How does a protein grip a surface where exposed nonpolar side chains lie among charged and polar groups that are already well served by water? That is the problem posed by this site on the TPR domain of a bacterial sigma-54 dependent transcriptional regulator, and the binder facing it is a nanobody.

Target sequence: MSNPKILVVDDDKIIRLTVAQCLEPQGYEVATASNGKEALQQIQEQPFDLILLDLKMAGMKGLEVLKQAHEIAPATKIVVFSGHSSIEEAVKAMKLGAVDFIQKPMGYIQKPFNPTQLRELVTNVLNDRSLKK

Starting nanobody: QVQLVESGGGLVQAGGSLRLSCAASGFTVSENIMAWYRQAPGKEREWVAAIAALLDETRYADSVKGRFTISRDNAKNTVYLQMNSLKPEDTAVYYCNVRILREGSFAKQYWGQGTQVTVSA

A model of the two together, with the target as the first chain:
């Protein structure tokens, strides 16, 4: 059986590296993309169980990436990152198919969000049986 | 070019200690997950320890907790495995491993050639 596959989409290299270091030891296979175009290309080329998506990326807006990813792979679960999230942006992401969001620590470059919180969220999202679908 | 070179293996009596070294080149140990694996004759390769430097975290297989310590020296771009209270069951070839993230794909694993550890009764 293959390990769950996770795509991390963020234009910050340190965030991509840190999320991978947080999740790979838990048995996940992590791929990364630094922009929306690459993310959508990867989603078209191979299945993912979860996408962690930064809404604020250069080039293509994260909400457009979210919409297209959900259209391409409706079974793939999407959790969004928000460093400057408003409730409006979070609500819009959820209407477009995101299942949850994570707030990035403000002003934090070398140590990302809480690793325990990220691990619990990913575990819950991938093992959520309450959806019964 | 990614290279991993293990050293420090050898023959030791049970209860003894060894320190393995993994000299890395072509990447920075502090930016990547570094791990030690081992493979005993006739068995599958098994994970032993890992260090995730960006999170300041170390992890160990249950069979080695309290006896083995993984550490790093950023200046030498080297990872170590300190093995104390060695048992005959620890006899194996020990491999250094790195997972390097690649944009557009999953992380690629790289392996060293291994160093033999033999623990005699």

All structures and binding outcomes here are computed predictions, not measurements. Numbering is sequential along each chain and follows no antibody scheme. Substitutions are always in the binder, and each mutant is made from and compared with the reference, the best design so far.

Would L101H, in CDR3, harm binding to the target?

Prediction: No, it greatly enhances binding, and this mutant becomes the reference. With leucine, the nanobody has no reliable placement on the target. Histidine lies against target L17, A20, E24, V30 and T32 and hydrogen-bonds to E24. A ring that offers both a flat face and polar nitrogens plausibly suits this nonpolar patch bordered by an acid.

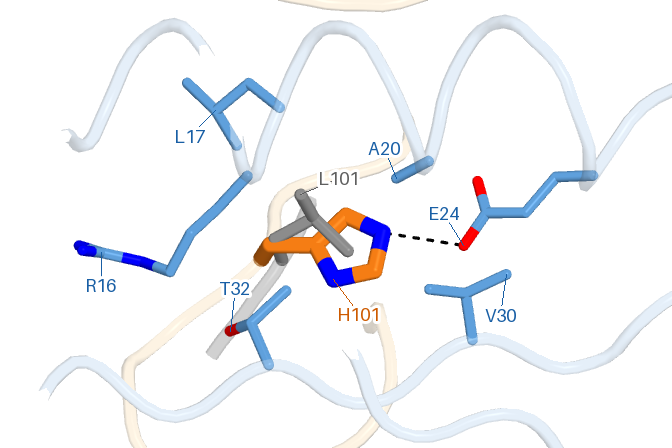
L101H among target R16, L17, A20, E24, V30 and T32, with the old side chain gray, the new one orange and target residues blue. Only one of the repeated predictions is pictured each time, with dashes for its possible hydrogen bonds; the text goes by what most predictions agree on, which may be fewer bonds.

Would L55Y, in CDR2, make the binder better?

Prediction: Probably not; it looks far worse. Leucine rests on target Q21 and C22, whereas the tyrosine mutant cannot be placed with confidence. The larger, stiffer ring may not fit against this helix.

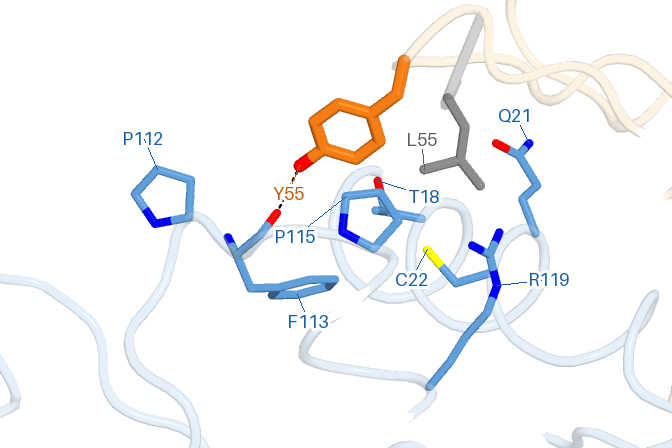
L55Y near target T18, Q21, C22 and P115.

Is binding preserved in the CDR2 mutant A52V?

Prediction: Yes, essentially preserved, and the reference stays. Valine touches target Q21 just as alanine does. Binder E31 loses its salt bridge to target K13, and binder L55 its contact with target Q21, which suggests that neither interaction is indispensable.

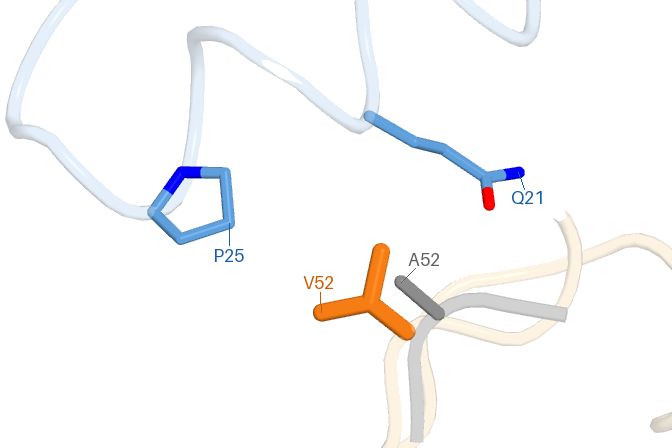
A52V beside target Q21 and P25.

Would E31W in CDR1, together with H101S, disrupt binding?

Prediction: Yes, binding is severely disrupted. In the reference, binder E31 pairs with target K13 and has a backbone hydrogen bond to target Q21, while binder H101 covers the patch beside target E24. The mutant has no dependable binding mode. Losing the charge or the ring could be responsible, and the two cannot be separated here.

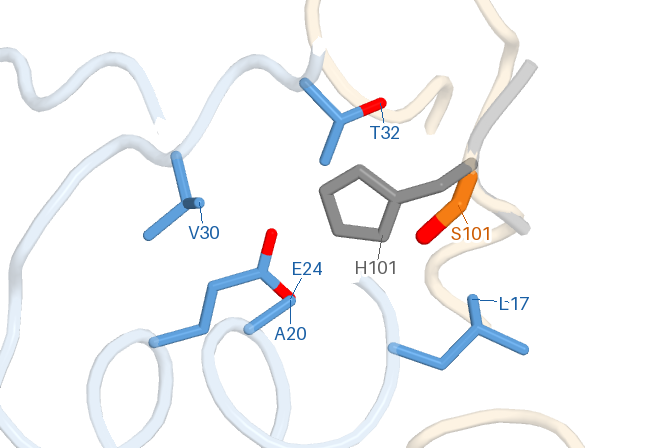
H101S with target L17, A20, E24, V30 and T32.

Would L54V with E57L, both in CDR2, improve the binder?

Prediction: Probably not; it looks much worse. Binder L54 lies on target L17 and Q21, and binder E57 forms a salt bridge with target R119. No convincing complex emerges after the change. Valine has less reach and leucine cannot pair with arginine, so either substitution might contribute.

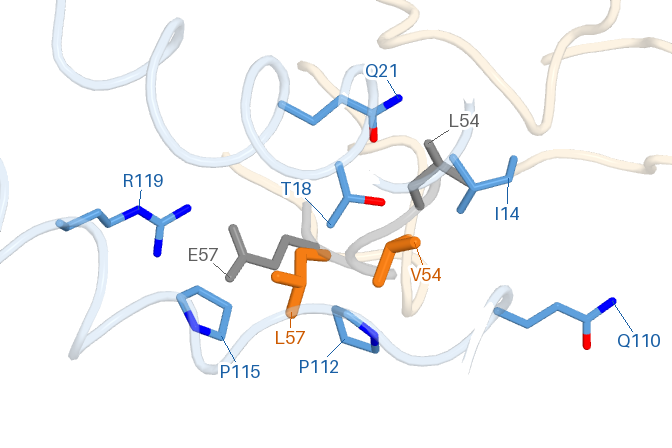
L54V and E57L laid onto the reference's pose, near target I14, T18, Q21 and R119.

Is binding preserved in the L54N mutant?

Prediction: No, it is sharply reduced. Asparagine is close to leucine in size but polar, and with it the nanobody's position becomes uncertain. The backbone could in principle still bond to target Q21, so the likelier loss is leucine's nonpolar contact with target L17 and Q21.

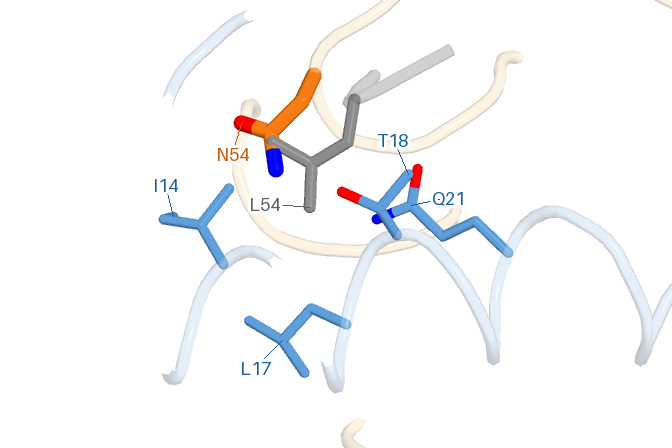
L54N laid onto the reference's pose, with target I14, L17, T18 and Q21.

Would A52E plus L55G disrupt binding?

Prediction: Yes, badly. Both original side chains touch target Q21, and the leucine also reaches target C22. The mutant has no well-defined placement. A charge in close quarters, the missing leucine or a more flexible loop could each account for this.

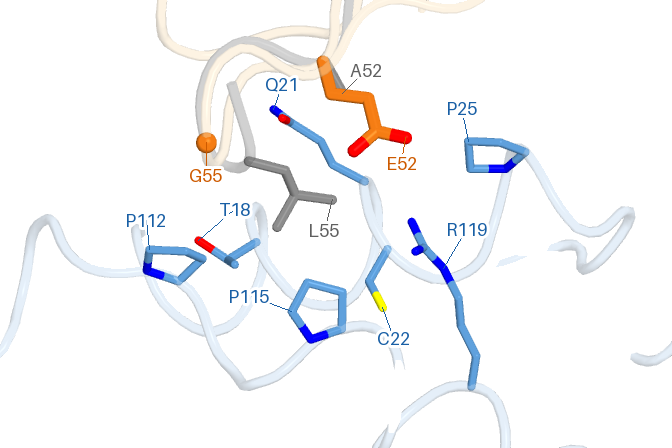
A52E and L55G laid onto the reference's pose, near target Q21, C22 and P25.

Would I33T in CDR1, combined with A52P, make the binder better?

Prediction: Probably not; it looks worse. Isoleucine covers target Q21 and P25, and alanine meets Q21, but their replacements only graze that glutamine. Binder E31 loses its bonds to target K13 and Q21. Binder R59 moves from target P25 to the like-charged target R119. A new contact between binder A50 and target P25 apparently fails to compensate, though neither substitution can be singled out.

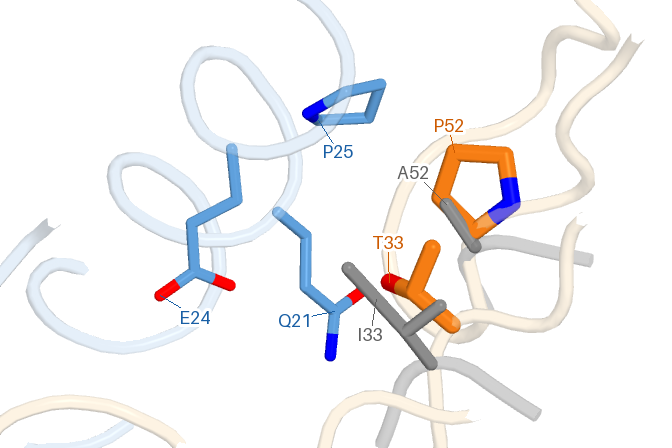
I33T and A52P beside target Q21, E24 and P25.

Is binding preserved in the CDR2 mutant A53H?

Prediction: No, it is reduced. The backbone hydrogen bond to target Q21 survives, and the ring adds no contact. Elsewhere, binder L55 gains contact with target T18, while binder E103 loses its hydrogen bond to target S34. These small shifts do not clearly explain the decline.

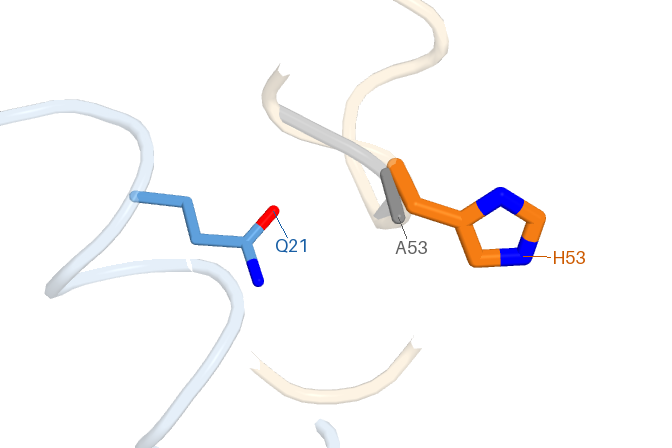
A53H next to target Q21.

Would A53G, together with E103P in CDR3, disrupt binding?

Prediction: No, the pair enhances binding, and both substitutions enter the reference. Glycine keeps the backbone bond to target Q21. Binder E103 hydrogen-bonds to target S34 but sits near another acid, target E38. Proline instead rests against the serine, and binder R102 gains a backbone hydrogen bond to target T32. Relief of repulsion and a stiffer loop are plausible causes, although the glycine's share is unknown.

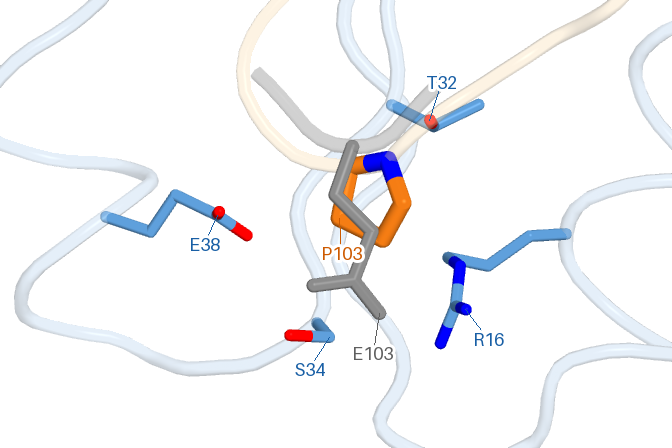
E103P with target R16, T32, S34 and E38.

Would A52N with L54Q make the binder better?

Prediction: Probably not; it looks far worse. The old contacts at both positions persist, while asparagine adds a hydrogen bond to the backbone of target Q21 and glutamine adds one to target T18. Binder L55 trades target Q21 for P115, and binder H101 shifts its packing from target L17 to E24. The new bonds may not repay the cost of stripping water from two amides.

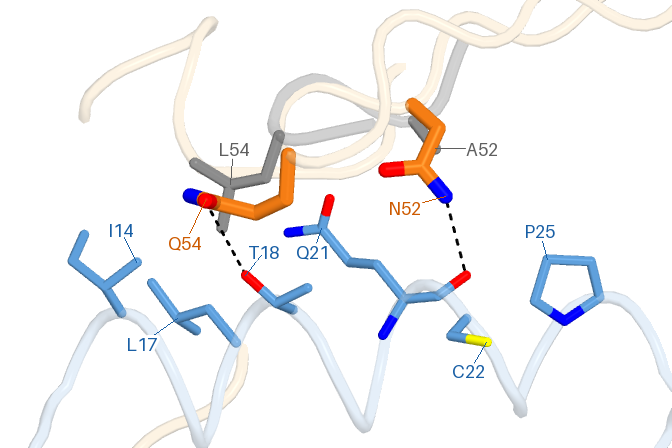
A52N and L54Q near target L17, T18, Q21 and P25.

Is binding preserved in the CDR2 mutant R59I?

Prediction: No, it is reduced. Arginine and isoleucine both lean on target P25, so the contacts leave this result unexplained. Arginine's length or charge may matter.

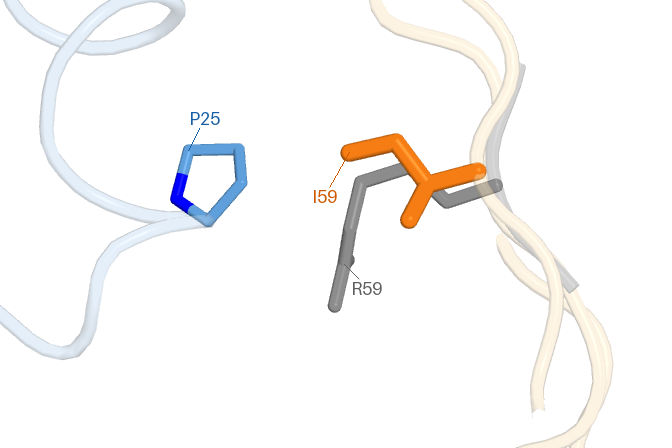
R59I beside target P25.

Would I33M disrupt binding?

Prediction: No, it enhances binding, and the mutant becomes the reference. Isoleucine at this stage touches only target Q21, whereas methionine reaches both Q21 and P25. Its longer, unbranched chain probably follows the helix surface more easily while remaining nonpolar.

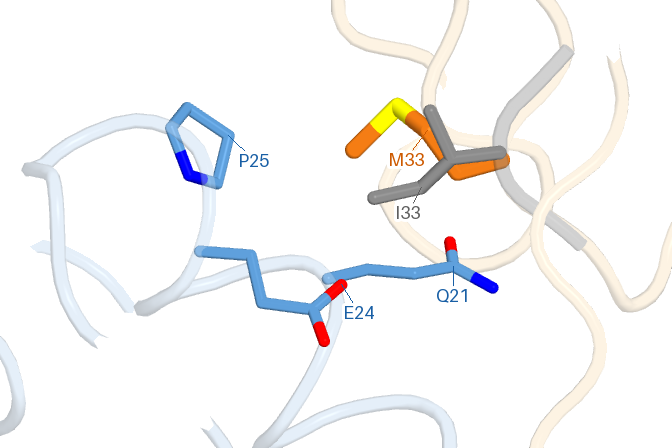
I33M with target Q21, E24 and P25.

Would R59K, together with G104H in CDR3, improve the binder?

Prediction: Probably not; it looks worse. Where arginine rests on target P25, lysine only brushes P25 and Q26. Histidine keeps glycine's backbone bond to target T32, hydrogen-bonds to target S34 and contacts target E38. Binder F106 gains target Q46, but binder P103 loses target S34. This mutant alone cannot show which substitution is costly.

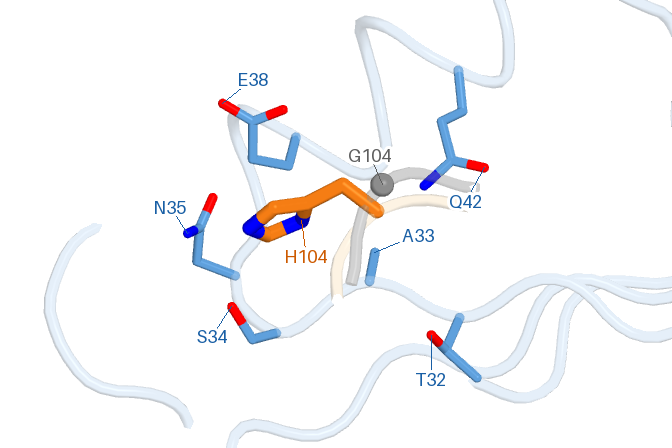
G104H near target T32, S34, E38 and Q42.

Is binding preserved in the L54K mutant?

Prediction: No, it is greatly reduced. Leucine spans target L17, T18 and Q21, and with lysine no trustworthy arrangement is found. As with asparagine, the likely difficulty is a water-loving group placed where the target offers nonpolar contact.

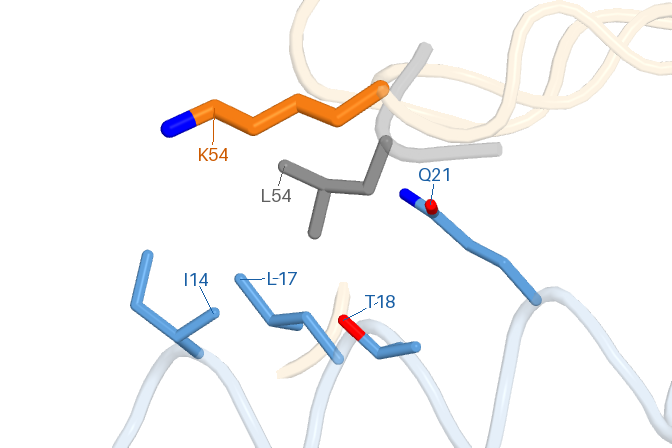
L54K with target I14, L17, T18 and Q21.

Would V29I, in CDR1, disrupt binding?

Prediction: No, binding looks undisturbed, and the reference is retained. Neither residue makes a lasting contact with the target, so one extra carbon presumably matters little.

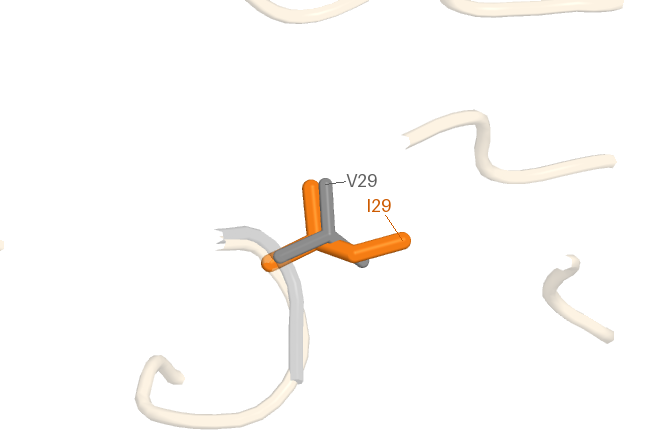
V29I, with no target residue close enough to be drawn.

Would A52D make the binder better?

Prediction: Probably not; it looks worse. Aspartate touches target Q21 as alanine does, so the contacts offer no explanation. Since the similarly sized valine is tolerated in an earlier reference, partial burial of a charge seems a likelier cause than bulk.

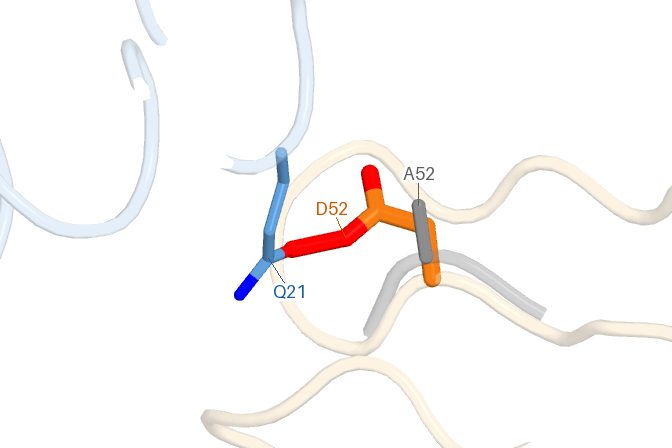
A52D beside target Q21.

Is binding preserved with G104H alone?

Prediction: No, it is reduced, so this substitution is costly even without R59K. Histidine retains the backbone bond to target T32, adds hydrogen bonds to target S34 and Q42, and touches target E38. Again binder F106 gains target Q46 while binder P103 loses target S34. Glycine may permit a loop shape that is worth more than the added contacts.

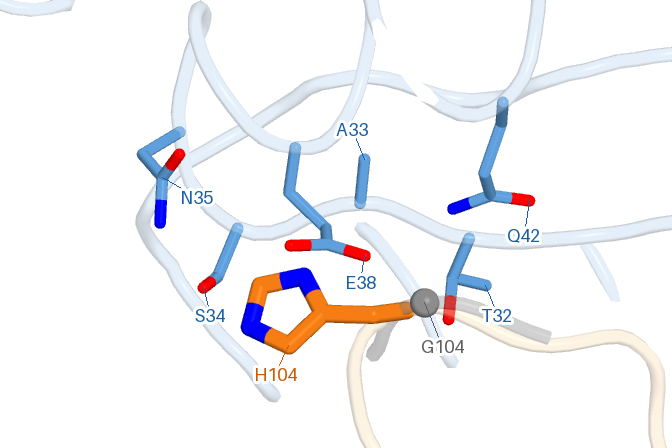
G104H among target T32, S34, N35, E38 and Q42.

The best design overall carries I33M, A53G, L101H and E103P. It is predicted to bind far better than the starting nanobody, with moderate confidence in the modelled interface.

Final nanobody: QVQLVESGGGLVQAGGSLRLSCAASGFTVSENMMAWYRQAPGKEREWVAAIAGLLDETRYADSVKGRFTISRDNAKNTVYLQMNSLKPEDTAVYYCNVRIHRPGSFAKQYWGQGTQVTVSA

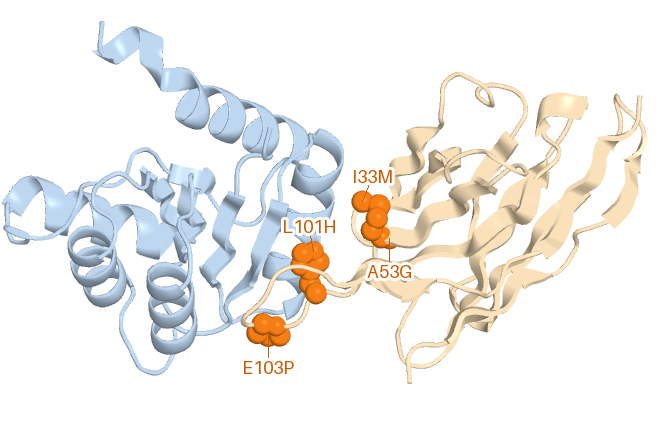
The whole final complex, with the target pale blue, the binder pale orange and side chains that differ from the start as orange spheres.

The predictions favor a binder that holds both the helix around target Q21 and the strand around target T32. On the helix, they favor leucines at binder positions 54 and 55, methionine at 33 and a small nonpolar residue at 52, with backbone hydrogen bonds from 31, 53 and 54 to target Q21. Binder R59 is preferred against target P25. Binder E31 and E57 pair with target K13 and R119, though neither acid is tested alone.

Between helix and strand, the predictions strongly favor histidine over leucine at binder position 101, where it combines packing with a bond to target E24. Binder residues 102, 104 and 105 hold target T32 through their backbones, with glycine preferred at 104 and proline at 103 favored in combination with glycine at 53. Binder F106, never varied, covers target K5, E29, V30, A31 and F48.

In the binder, the predictions disfavor polar or charged residues at 54, an acid at 52, tyrosine at 55 and histidine at 53 or 104, even where such a substitution adds hydrogen bonds.